# Reshaping an antibody against a Hyphomicrobiales signal recognition particle protein

The target is a signal recognition particle protein, or possibly one domain of it, from bacteria of the order Hyphomicrobiales. Its site is a largely helical surface that mixes acidic side chains with aromatic and aliphatic ones. The binder was an antibody Fv, made of heavy and light variable domains.

Target sequence: MADTNYDLAESLGNLIAAEEFCDLSYNQDAIASFIEQKVPADDLEFVNSLDTDILYASDQLSEMSGSRKTAFCTQIKRTAKHYGFSK

Starting antibody: VH: QVQLVQSGAEVKKPGSSVKVSCKASGGSISNRAVSWVRQAPGQGLEWMGGIDSTFGTINYAQKFQGRVTITADESTSTAYMELSSLRSEDTAVYYCARQGHGDVGLAFWGQGTLVTVSS VL: DIQMTQSPSSLSASVGDRVTITCRASQSVHILLNWYQQKPGKAPKLLIYAASSLESGVPSRFSGSGSGTDFTLTISSLQPEDFATYYCQQTSGSRATFGQGTKVEIK

Predicted starting complex, target first:
Amino acid sequence: MADTNYDLAESLGNLIAAEEFCDLSYNQDAIASFIEQKVPADDLEFVNSLDTDILYASDQLSEMSGSRKTAFCTQIKRTAKHYGFSK
Amino acid sequence: QVQLVQSGAEVKKPGSSVKVSCKASGGSISNRAVSWVRQAPGQGLEWMGGIDSTFGTINYAQKFQGRVTITADESTSTAYMELSSLRSEDTAVYYCARQGHGDVGLAFWGQGTLVTVSS
Amino acid sequence: DIQMTQSPSSLSASVGDRVTITCRASQSVHILLNWYQQKPGKAPKLLIYAASSLESGVPSRFSGSGSGTDFTLTISSLQPEDFATYYCQQTSGSRATFGQGTKVEIK
Repeated sequence: MADTNYDLAESLGNLIAAEEFCDLSYNQDAIASFIEQKVPADDLEFVNSLDTDILYASDQLSEMSGSRKTAFCTQIKRTAKHYGFSK
Repeated sequence: QVQLVQSGAEVKKPGSSVKVSCKASGGSISNRAVSWVRQAPGQGLEWMGGIDSTFGTINYAQKFQGRVTITADESTSTAYMELSSLRSEDTAVYYCARQGHGDVGLAFWGQGTLVTVSS
Repeated sequence: DIQMTQSPSSLSASVGDRVTITCRASQSVHILLNWYQQKPGKAPKLLIYAASSLESGVPSRFSGSGSGTDFTLTISSLQPEDFATYYCQQTSGSRATFGQGTKVEIK
């Protein structure tokens, strides 16, 4: 329960890191709305957690290529659409 | 709170294989990266490999490539590490460890599994 | 694999001392560097993640700094429970690596 905000930052960080990697372009208002809906206003740690998760995910993605990239990005596209970040 | 419980100590002969299990409770085994780390008597920590279901990756340290296999079973919240062609220098405590929530460090550690390889 | 070199390999210190341990990577790991404490017979304990972020429940006398290739763990005022071995670990790229460890002993 208390660690739900860290799981949320991880999930969003992975999606954000994958935006450029998978040639996607997210709706910025949709991202803002997602954060406003899911993150308590008094969670002062969320941004630091998100920044760390974006950096880690970006680093991990830089090692990914070929069919693994295709499979990963196919799922990212579906997930981004599900959350309304893309059409 | 995530807790990692490993299978018990094992005594093995050279040339055989060992498979150590790591069961998570209070959270998923693979919603963050899981690593296997060993420590020979009196020695430092040695990363063997890891599995990250988020990125669909399984990676092994160069030293263990070809002898180690890491898998995970989400339905039982259990990760496994199998080391083949055992030698006496593989005698060590084997740990599983998982990244914490919101961090990139290994925040959760199993209790360790002693594997002794002797004739 | 990225090589991690810790300095010193061991040190002797007194309660209350400021202790500094360094870790150098053979190539840049950005801030993807973690610090662990290990006491005999126990699993390692995460102290610092992402170079400078303090893990929950870790005393504030522990701090980390650095980026790229050079990193430092500092204990501002050593306590009796801090006598242990400390490890850095990089988690950049596909293969993580630990440093060889630094044993902190009572003087």

Numbering runs sequentially along each chain rather than following an antibody scheme. Antibody residues are labelled heavy or light, and unlabelled residues belong to the target. Nothing here was measured: the structures were predicted, and each effect on binding was judged from a computed assessment of the interface.

Each candidate was made from, and compared with, the current lead, which at first was the starting antibody.

## The edges of the site

The first candidate had arginine in place of both heavy Asn31, which grazed Asp7 and Glu10, and light Gly93, whose backbone hydrogen-bonded to Asp59 and Gln60. The modelled interaction stayed about the same, and neither change was kept. Heavy Arg31 formed a salt bridge with Asp7. Light Arg93 held only the Asp59 bond, while light Ser94 picked up Gln60. The added positive charge brought no net gain, even on this acidic surface.

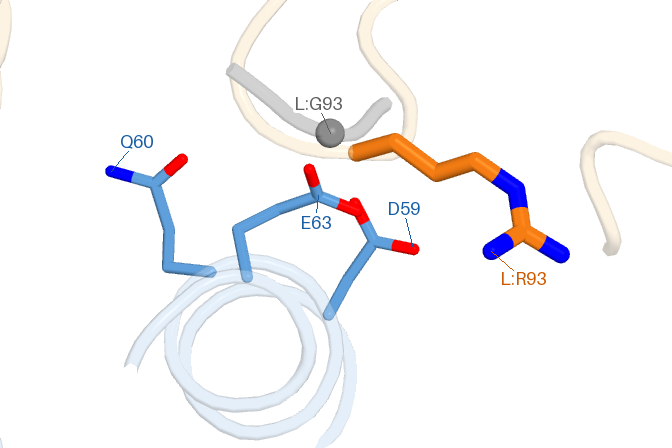
Arginine in place of light Gly93 near Asp59, Gln60 and Glu63, with the old residue gray, the new one orange and target residues blue. Only one of the repeated predictions is pictured each time, with dashes for its possible hydrogen bonds; the text goes by what most predictions agree on, which may be fewer bonds.

Next came serine in place of heavy Thr57, which lay against Arg68, and isoleucine in place of light Thr91, which skimmed Tyr56, Asp59 and Gln60. The modelled interaction grew stronger, making this the current lead. Heavy Ser57 had no lasting contact, but light Ile91 settled against Tyr56. A hydrophobic side chain beside an aromatic ring is a plausible gain, though the two changes were not separated.

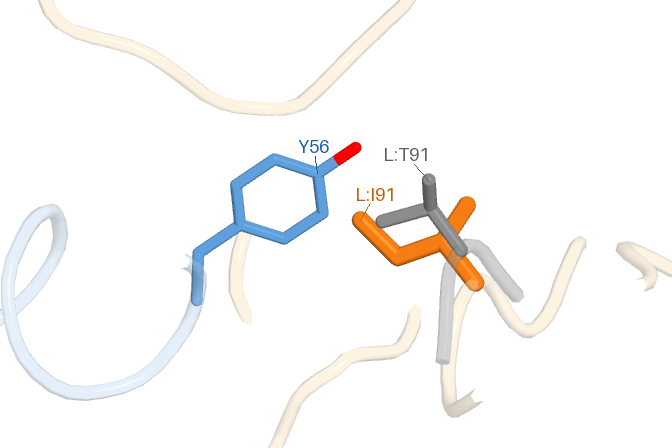
Isoleucine in place of light Thr91, beside Tyr56.

## Heavy CDR2 and its neighbours

Leucine was tried in place of heavy Phe55, whose ring rested on Ala57, Gln60 and Leu61. This weakened the modelled interaction. Leucine reached Asn14, Ala57 and Gln60 but missed Leu61, and heavy Asp52 ended up near the similarly charged Glu10. Hydrophobicity alone was apparently not enough, and the broad ring probably filled this surface better.

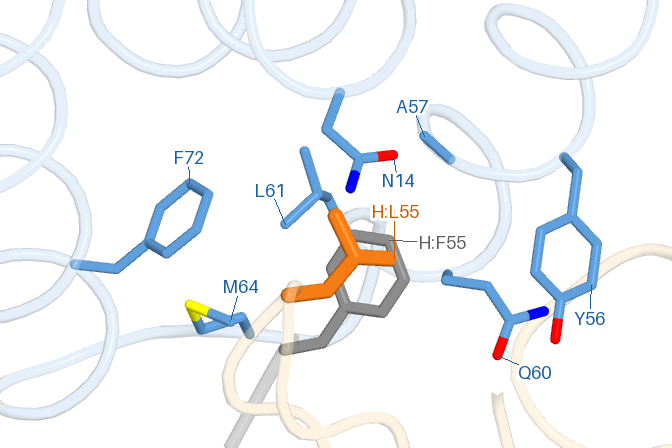
Leucine in place of heavy Phe55, among Asn14, Tyr56, Ala57, Gln60, Leu61, Met64 and Phe72.

Another candidate put isoleucine in place of heavy Ser57, which had no regular partner. The modelled interaction became weaker, so serine stayed. Isoleucine met Gln60 and Met64, and heavy Phe55 gained Asn14 and Phe72. These added contacts do not explain the loss, although the position may simply prefer a small polar residue.

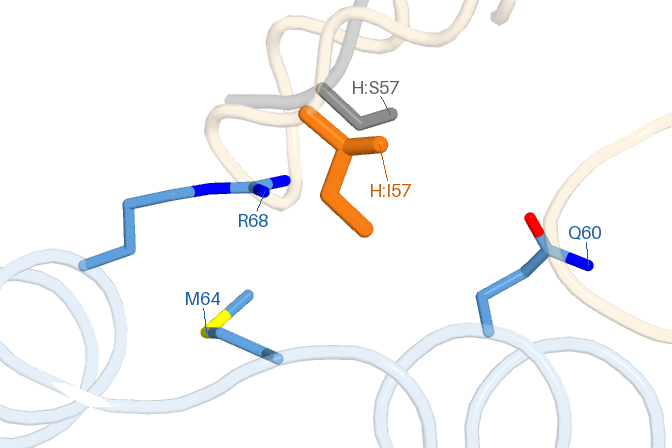
Isoleucine in place of heavy Ser57, with Gln60, Met64 and Arg68.

Alanine in place of heavy Thr54, which brushed Asn14 and Phe72, was paired with proline in place of heavy Asp103, which had no consistent contact. Together they strengthened the modelled interaction and were carried forward. Heavy Ala54 remained peripheral, heavy Pro103 nestled against Thr52 and Asp53, and heavy Asp52 gained a hydrogen bond to Tyr56. Removing a negative charge near Asp53 and stiffening heavy CDR3 could both have helped, but neither change was tested alone.

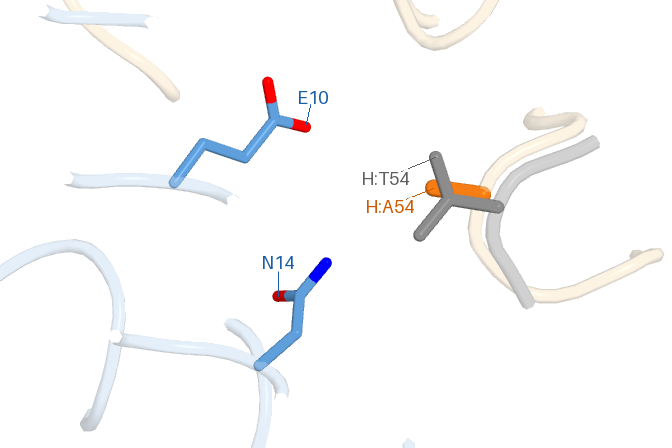
Alanine in place of heavy Thr54, near Glu10 and Asn14.

## The light chain opposite Asp59

Light Leu32 lay across Leu55, Tyr56 and Asp59, and light Gly93 made its backbone bonds to Asp59 and Gln60. With phenylalanine in place of the leucine and proline in place of the glycine, the modelled interaction was much weaker. The phenylalanine kept the same neighbours, but the proline met only Glu63, and heavy Asp52 lost its bond to Tyr56. Proline has no backbone NH to donate, which could explain the missing Asp59 bond, though the larger ring may share the blame.

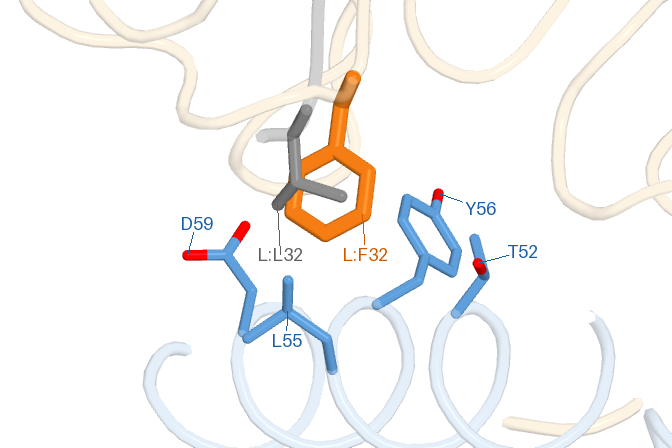
Phenylalanine in place of light Leu32, with Thr52, Leu55, Tyr56 and Asp59.

Tyrosine then went in place of light Ser92, a hydrogen-bond partner of Asp59. The modelled interaction weakened sharply. The ring leaned on Asp59 without that bond, light Gly93 lost its own bond to Asp59, and light Leu32 came away from Tyr56 and Asp59. The bulky side chain seems to have disrupted the fit of its neighbours.

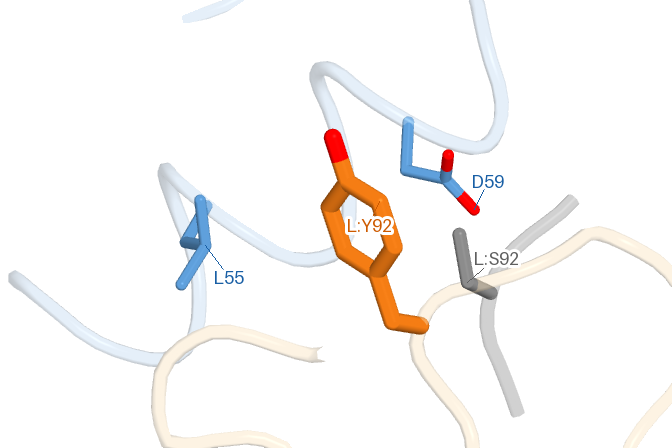
Tyrosine in place of light Ser92, near Leu55 and Asp59.

## Heavy CDR2 and the acidic patch

One candidate combined asparagine in place of heavy Asp52, which was bonded to Tyr56, with proline in place of heavy Phe55, which now spanned Asn14, Tyr56, Ala57, Gln60, Leu61 and Met64. A weaker modelled interaction resulted. The asparagine only grazed Tyr56 and Gln60, and the proline made no sustained contact. Losing either the hydrogen bond or the ring's broad coverage could account for it.

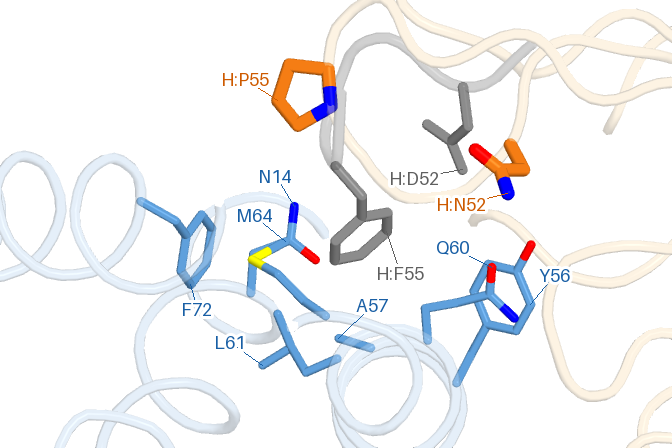
Proline in place of heavy Phe55 and asparagine in place of heavy Asp52, with Asn14, Tyr56, Ala57, Gln60, Leu61, Met64 and Phe72.

The following candidate had lysine in place of heavy Asn31, which brushed Glu10, and aspartate in place of heavy His101, which lay against Tyr6. It also had histidine in place of light Gly93, the backbone partner of Asp59 and Gln60. The modelled interaction strengthened, and all three changes entered the current lead.

Heavy Lys31 formed a salt bridge with Asp7, light His93 kept the backbone bond to Asp59, and heavy Pro103 gained Ser49. Heavy Asp101 stayed against Tyr6, despite bringing a like charge near Asp7. The salt bridge may have helped, but arginine had made the same bridge earlier without a net gain, so the credit remains with the combination.

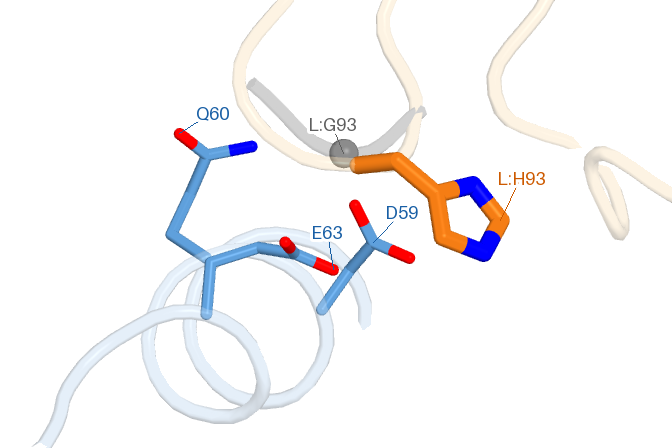
Histidine in place of light Gly93, with Asp59, Gln60 and Glu63.

Valine in place of heavy Phe55 was tested with tyrosine in place of light Ser53, which had no stable contact. The phenylalanine had covered Asn14, Ala57, Gln60, Leu61 and Phe72, with a backbone bond to Arg68. This pair left the modelled interaction far weaker. Valine retained only the backbone bond, while light Tyr53 reached Asn48 and Thr52. The new light-chain contacts probably could not make up for the missing phenylalanine ring.

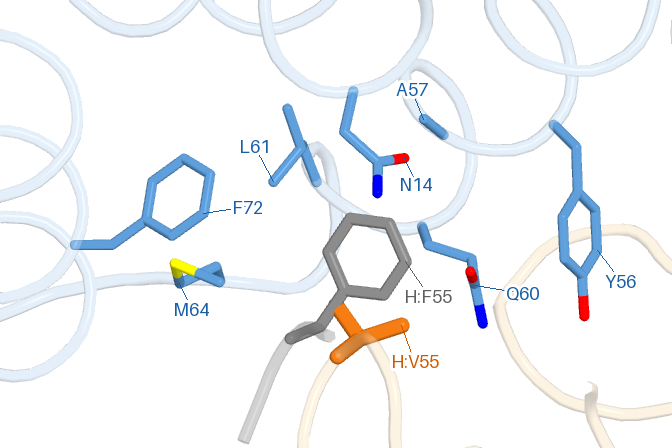
Valine in place of heavy Phe55, among Asn14, Tyr56, Ala57, Gln60, Leu61, Met64 and Phe72.

## The loops around Tyr56

Heavy Pro103 rested on Ser49 and Thr52, heavy Val104 rested on Thr52 and Tyr56, and light Ser92 bonded to Asp59. Aspartate, alanine and tyrosine went in their respective places. The modelled interaction became much weaker, and the antibody could not be positioned reliably. The tyrosine had already been damaging alone, so the cost of the heavy-chain changes is unknown.

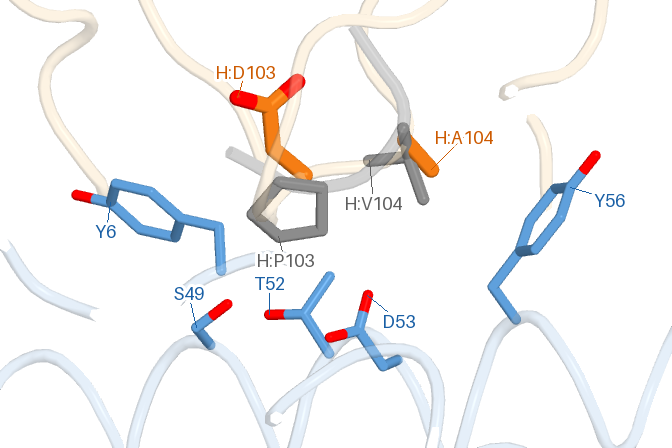
Alanine in place of heavy Val104 and aspartate in place of heavy Pro103, with Tyr6, Ser49, Thr52, Asp53 and Tyr56.

Proline was placed at heavy Ala33, which skimmed Tyr56, along with serine in place of light Ile91, which pressed against that ring. Aspartate also went in place of light His93, whose backbone bonded to Asp59. Here the modelled interaction got weaker. The proline and serine only brushed Tyr56, the aspartate had no steady partner, and heavy Gln99 lost its hydrogen bond to Tyr56. Thinner packing and an acid near Asp59 and Glu63 are both plausible causes.

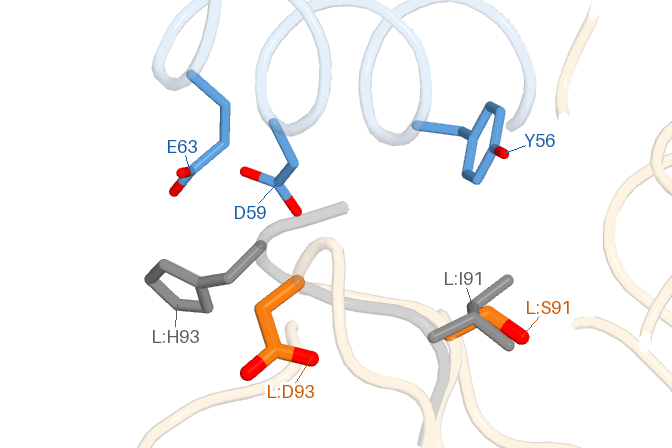
Serine in place of light Ile91 and aspartate in place of light His93, with Tyr56, Asp59 and Glu63.

Another combination put valine in place of heavy Arg32, which formed salt bridges with Asp7 and Glu10, and asparagine in place of heavy Phe55, whose ring stretched from Asn14 to Phe72. Lysine went in place of light Leu32, which lay over Leu55, Tyr56 and Asp59. The modelled interaction was far weaker, with no trustworthy binding orientation. Giving up charge pairing and hydrophobic packing at once was probably too much, though the effects cannot be separated.

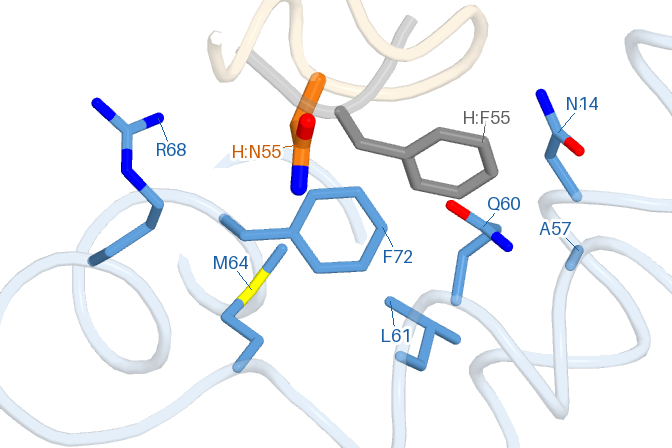
Asparagine in place of heavy Phe55, overlaid on the earlier design's pose with Asn14, Ala57, Gln60, Leu61, Met64, Arg68 and Phe72.

## Light CDR1 and the surrounding loops

Proline was tried alone in place of light Leu32, the neighbour of Leu55, Tyr56 and Asp59. The modelled interaction got stronger, and this became the current lead. The proline itself only skimmed Thr52 and Leu55, but light Ile31 gained Tyr56, heavy Pro103 reached Asp53, and heavy Ser57 bonded to Gln60. Hydrogen bonds from heavy Gln99 to Tyr56 and from light Ser92 to Asp59 disappeared. The compact, rigid residue may have let the surrounding loops seat better.

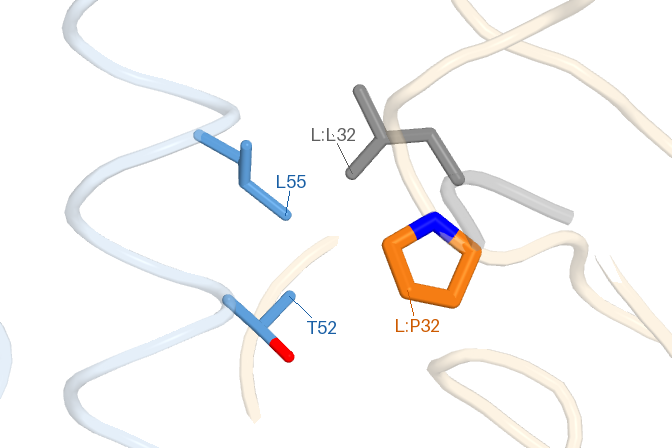
Proline in place of light Leu32, near Thr52 and Leu55, with the old binder overlaid on the new pose.

Threonine in place of heavy Arg32, the partner of Asp7 and Glu10, came with arginine in place of heavy Pro103, which lay along Ser49, Thr52 and Asp53. The modelled interaction weakened greatly, and no dependable pose emerged. Threonine cannot form the salt bridges, and a long arginine may not have fitted where proline sat.

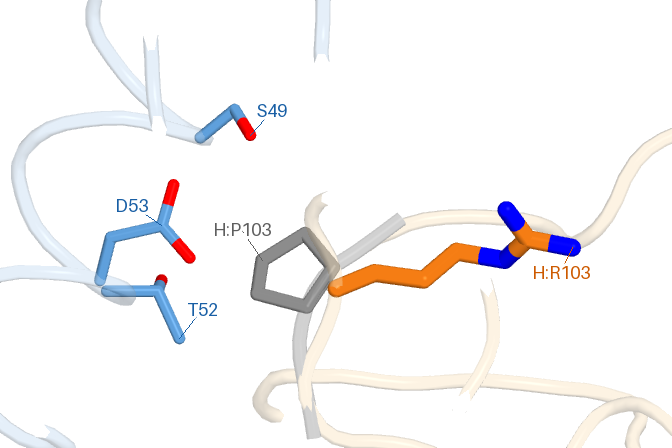
Arginine in place of heavy Pro103, overlaid on the earlier design's pose with Ser49, Thr52 and Asp53.

Serine went in place of heavy Phe55, which covered Asn14, Ala57, Gln60, Leu61, Met64 and Phe72, and asparagine in place of light His93, still bonded through its backbone to Asp59. The result was a much weaker modelled interaction with an uncertain pose. Losing the ring is the likelier cause, since every candidate that replaced it had fallen behind.

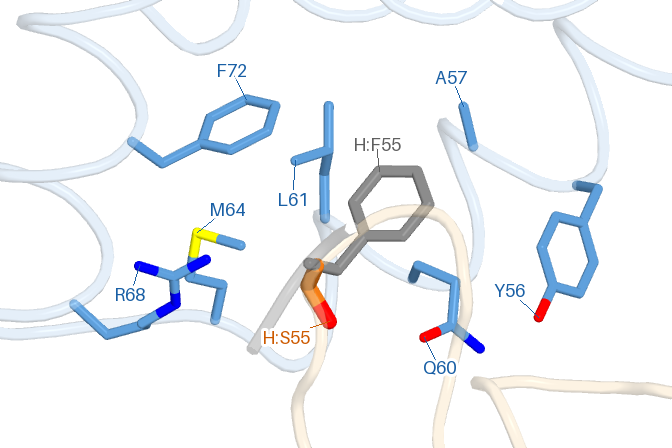
Serine in place of heavy Phe55, overlaid on the earlier design's pose with Tyr56, Ala57, Gln60, Leu61, Met64, Arg68 and Phe72.

A further candidate had lysine in place of heavy Gly56, which grazed Arg68, and serine in place of heavy Asp101, which lay against Tyr6 near Asp7. Lysine also went in place of light Ser94, which bonded to Asp59 and Gln60 and touched Glu63. The modelled interaction weakened.

Heavy Lys56 made a backbone bond to Arg68, and heavy Ser101 left Tyr6. Light Lys94 bonded to the backbone of Ser62 but only leaned on Asp59 and Gln60. Heavy Arg32 also switched from Asp7 to Asp53. Neither lysine formed a salt bridge, and the lost contacts may have outweighed the relief of repulsion at Asp7.

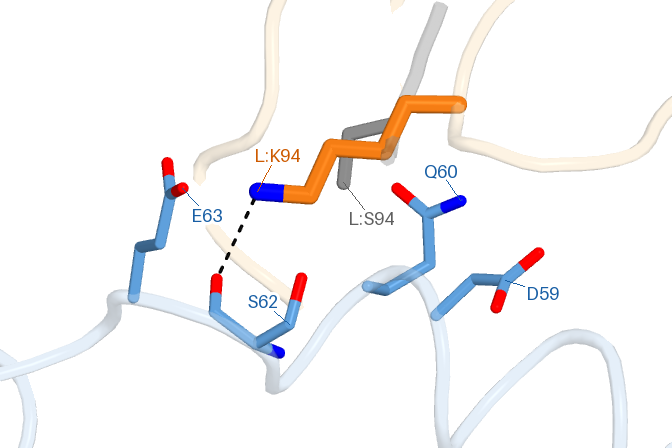
Lysine in place of light Ser94, with Asp59, Gln60, Ser62 and Glu63.

## What this surface asks of a binder

The best design was the candidate that introduced light Pro32. It also carried heavy Lys31, Ala54, Ser57, Asp101 and Pro103, with light Ile91 and His93. Its modelled interaction was far stronger than that of the starting antibody, and its interface was predicted with confidence.

Final antibody: VH: QVQLVQSGAEVKKPGSSVKVSCKASGGSISKRAVSWVRQAPGQGLEWMGGIDSAFGSINYAQKFQGRVTITADESTSTAYMELSSLRSEDTAVYYCARQGDGPVGLAFWGQGTLVTVSS VL: DIQMTQSPSSLSASVGDRVTITCRASQSVHIPLNWYQQKPGKAPKLLIYAASSLESGVPSRFSGSGSGTDFTLTISSLQPEDFATYYCQQISHSRATFGQGTKVEIK

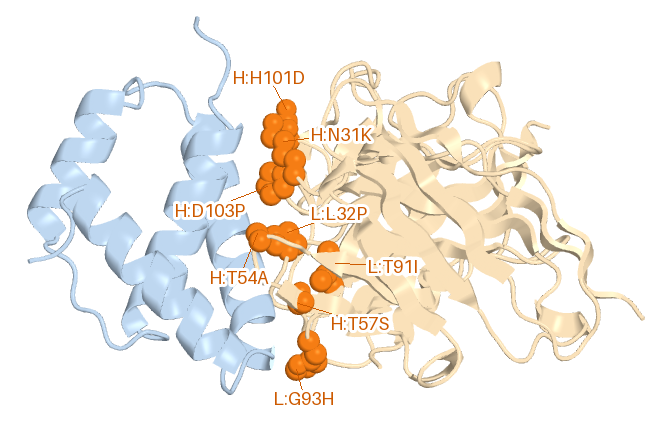
The final complex, with the target pale blue, the antibody pale orange and side chains that differ from the start shown as orange spheres.

The predictions favor a broad aromatic ring at heavy 55, covering the patch around Ala57, Leu61, Met64 and Phe72. They favor positive side chains at heavy 31 and 32, facing Asp7 and Glu10, although those positions were only changed in combinations. At the centre, the preferred arrangement surrounded Thr52 and Tyr56 with nonpolar residues (heavy Pro103 and Val104, light Ile31 and Ile91), while heavy Asp52 hydrogen-bonded to Tyr56.

Near Asp59 and Gln60, the predictions favor serines at heavy 57 and light 92 and 94, a backbone at light 93 that can hydrogen-bond, and a compact proline at light 32. They argue against shrinking heavy Phe55 or putting a bulky ring at light 92. Less certainly, they also argue against removing heavy Arg32 or placing proline or an acid at light 93. Extra contacts or charges alone did not reliably strengthen the modelled interaction, so each change is best judged by how the whole interface settles around it.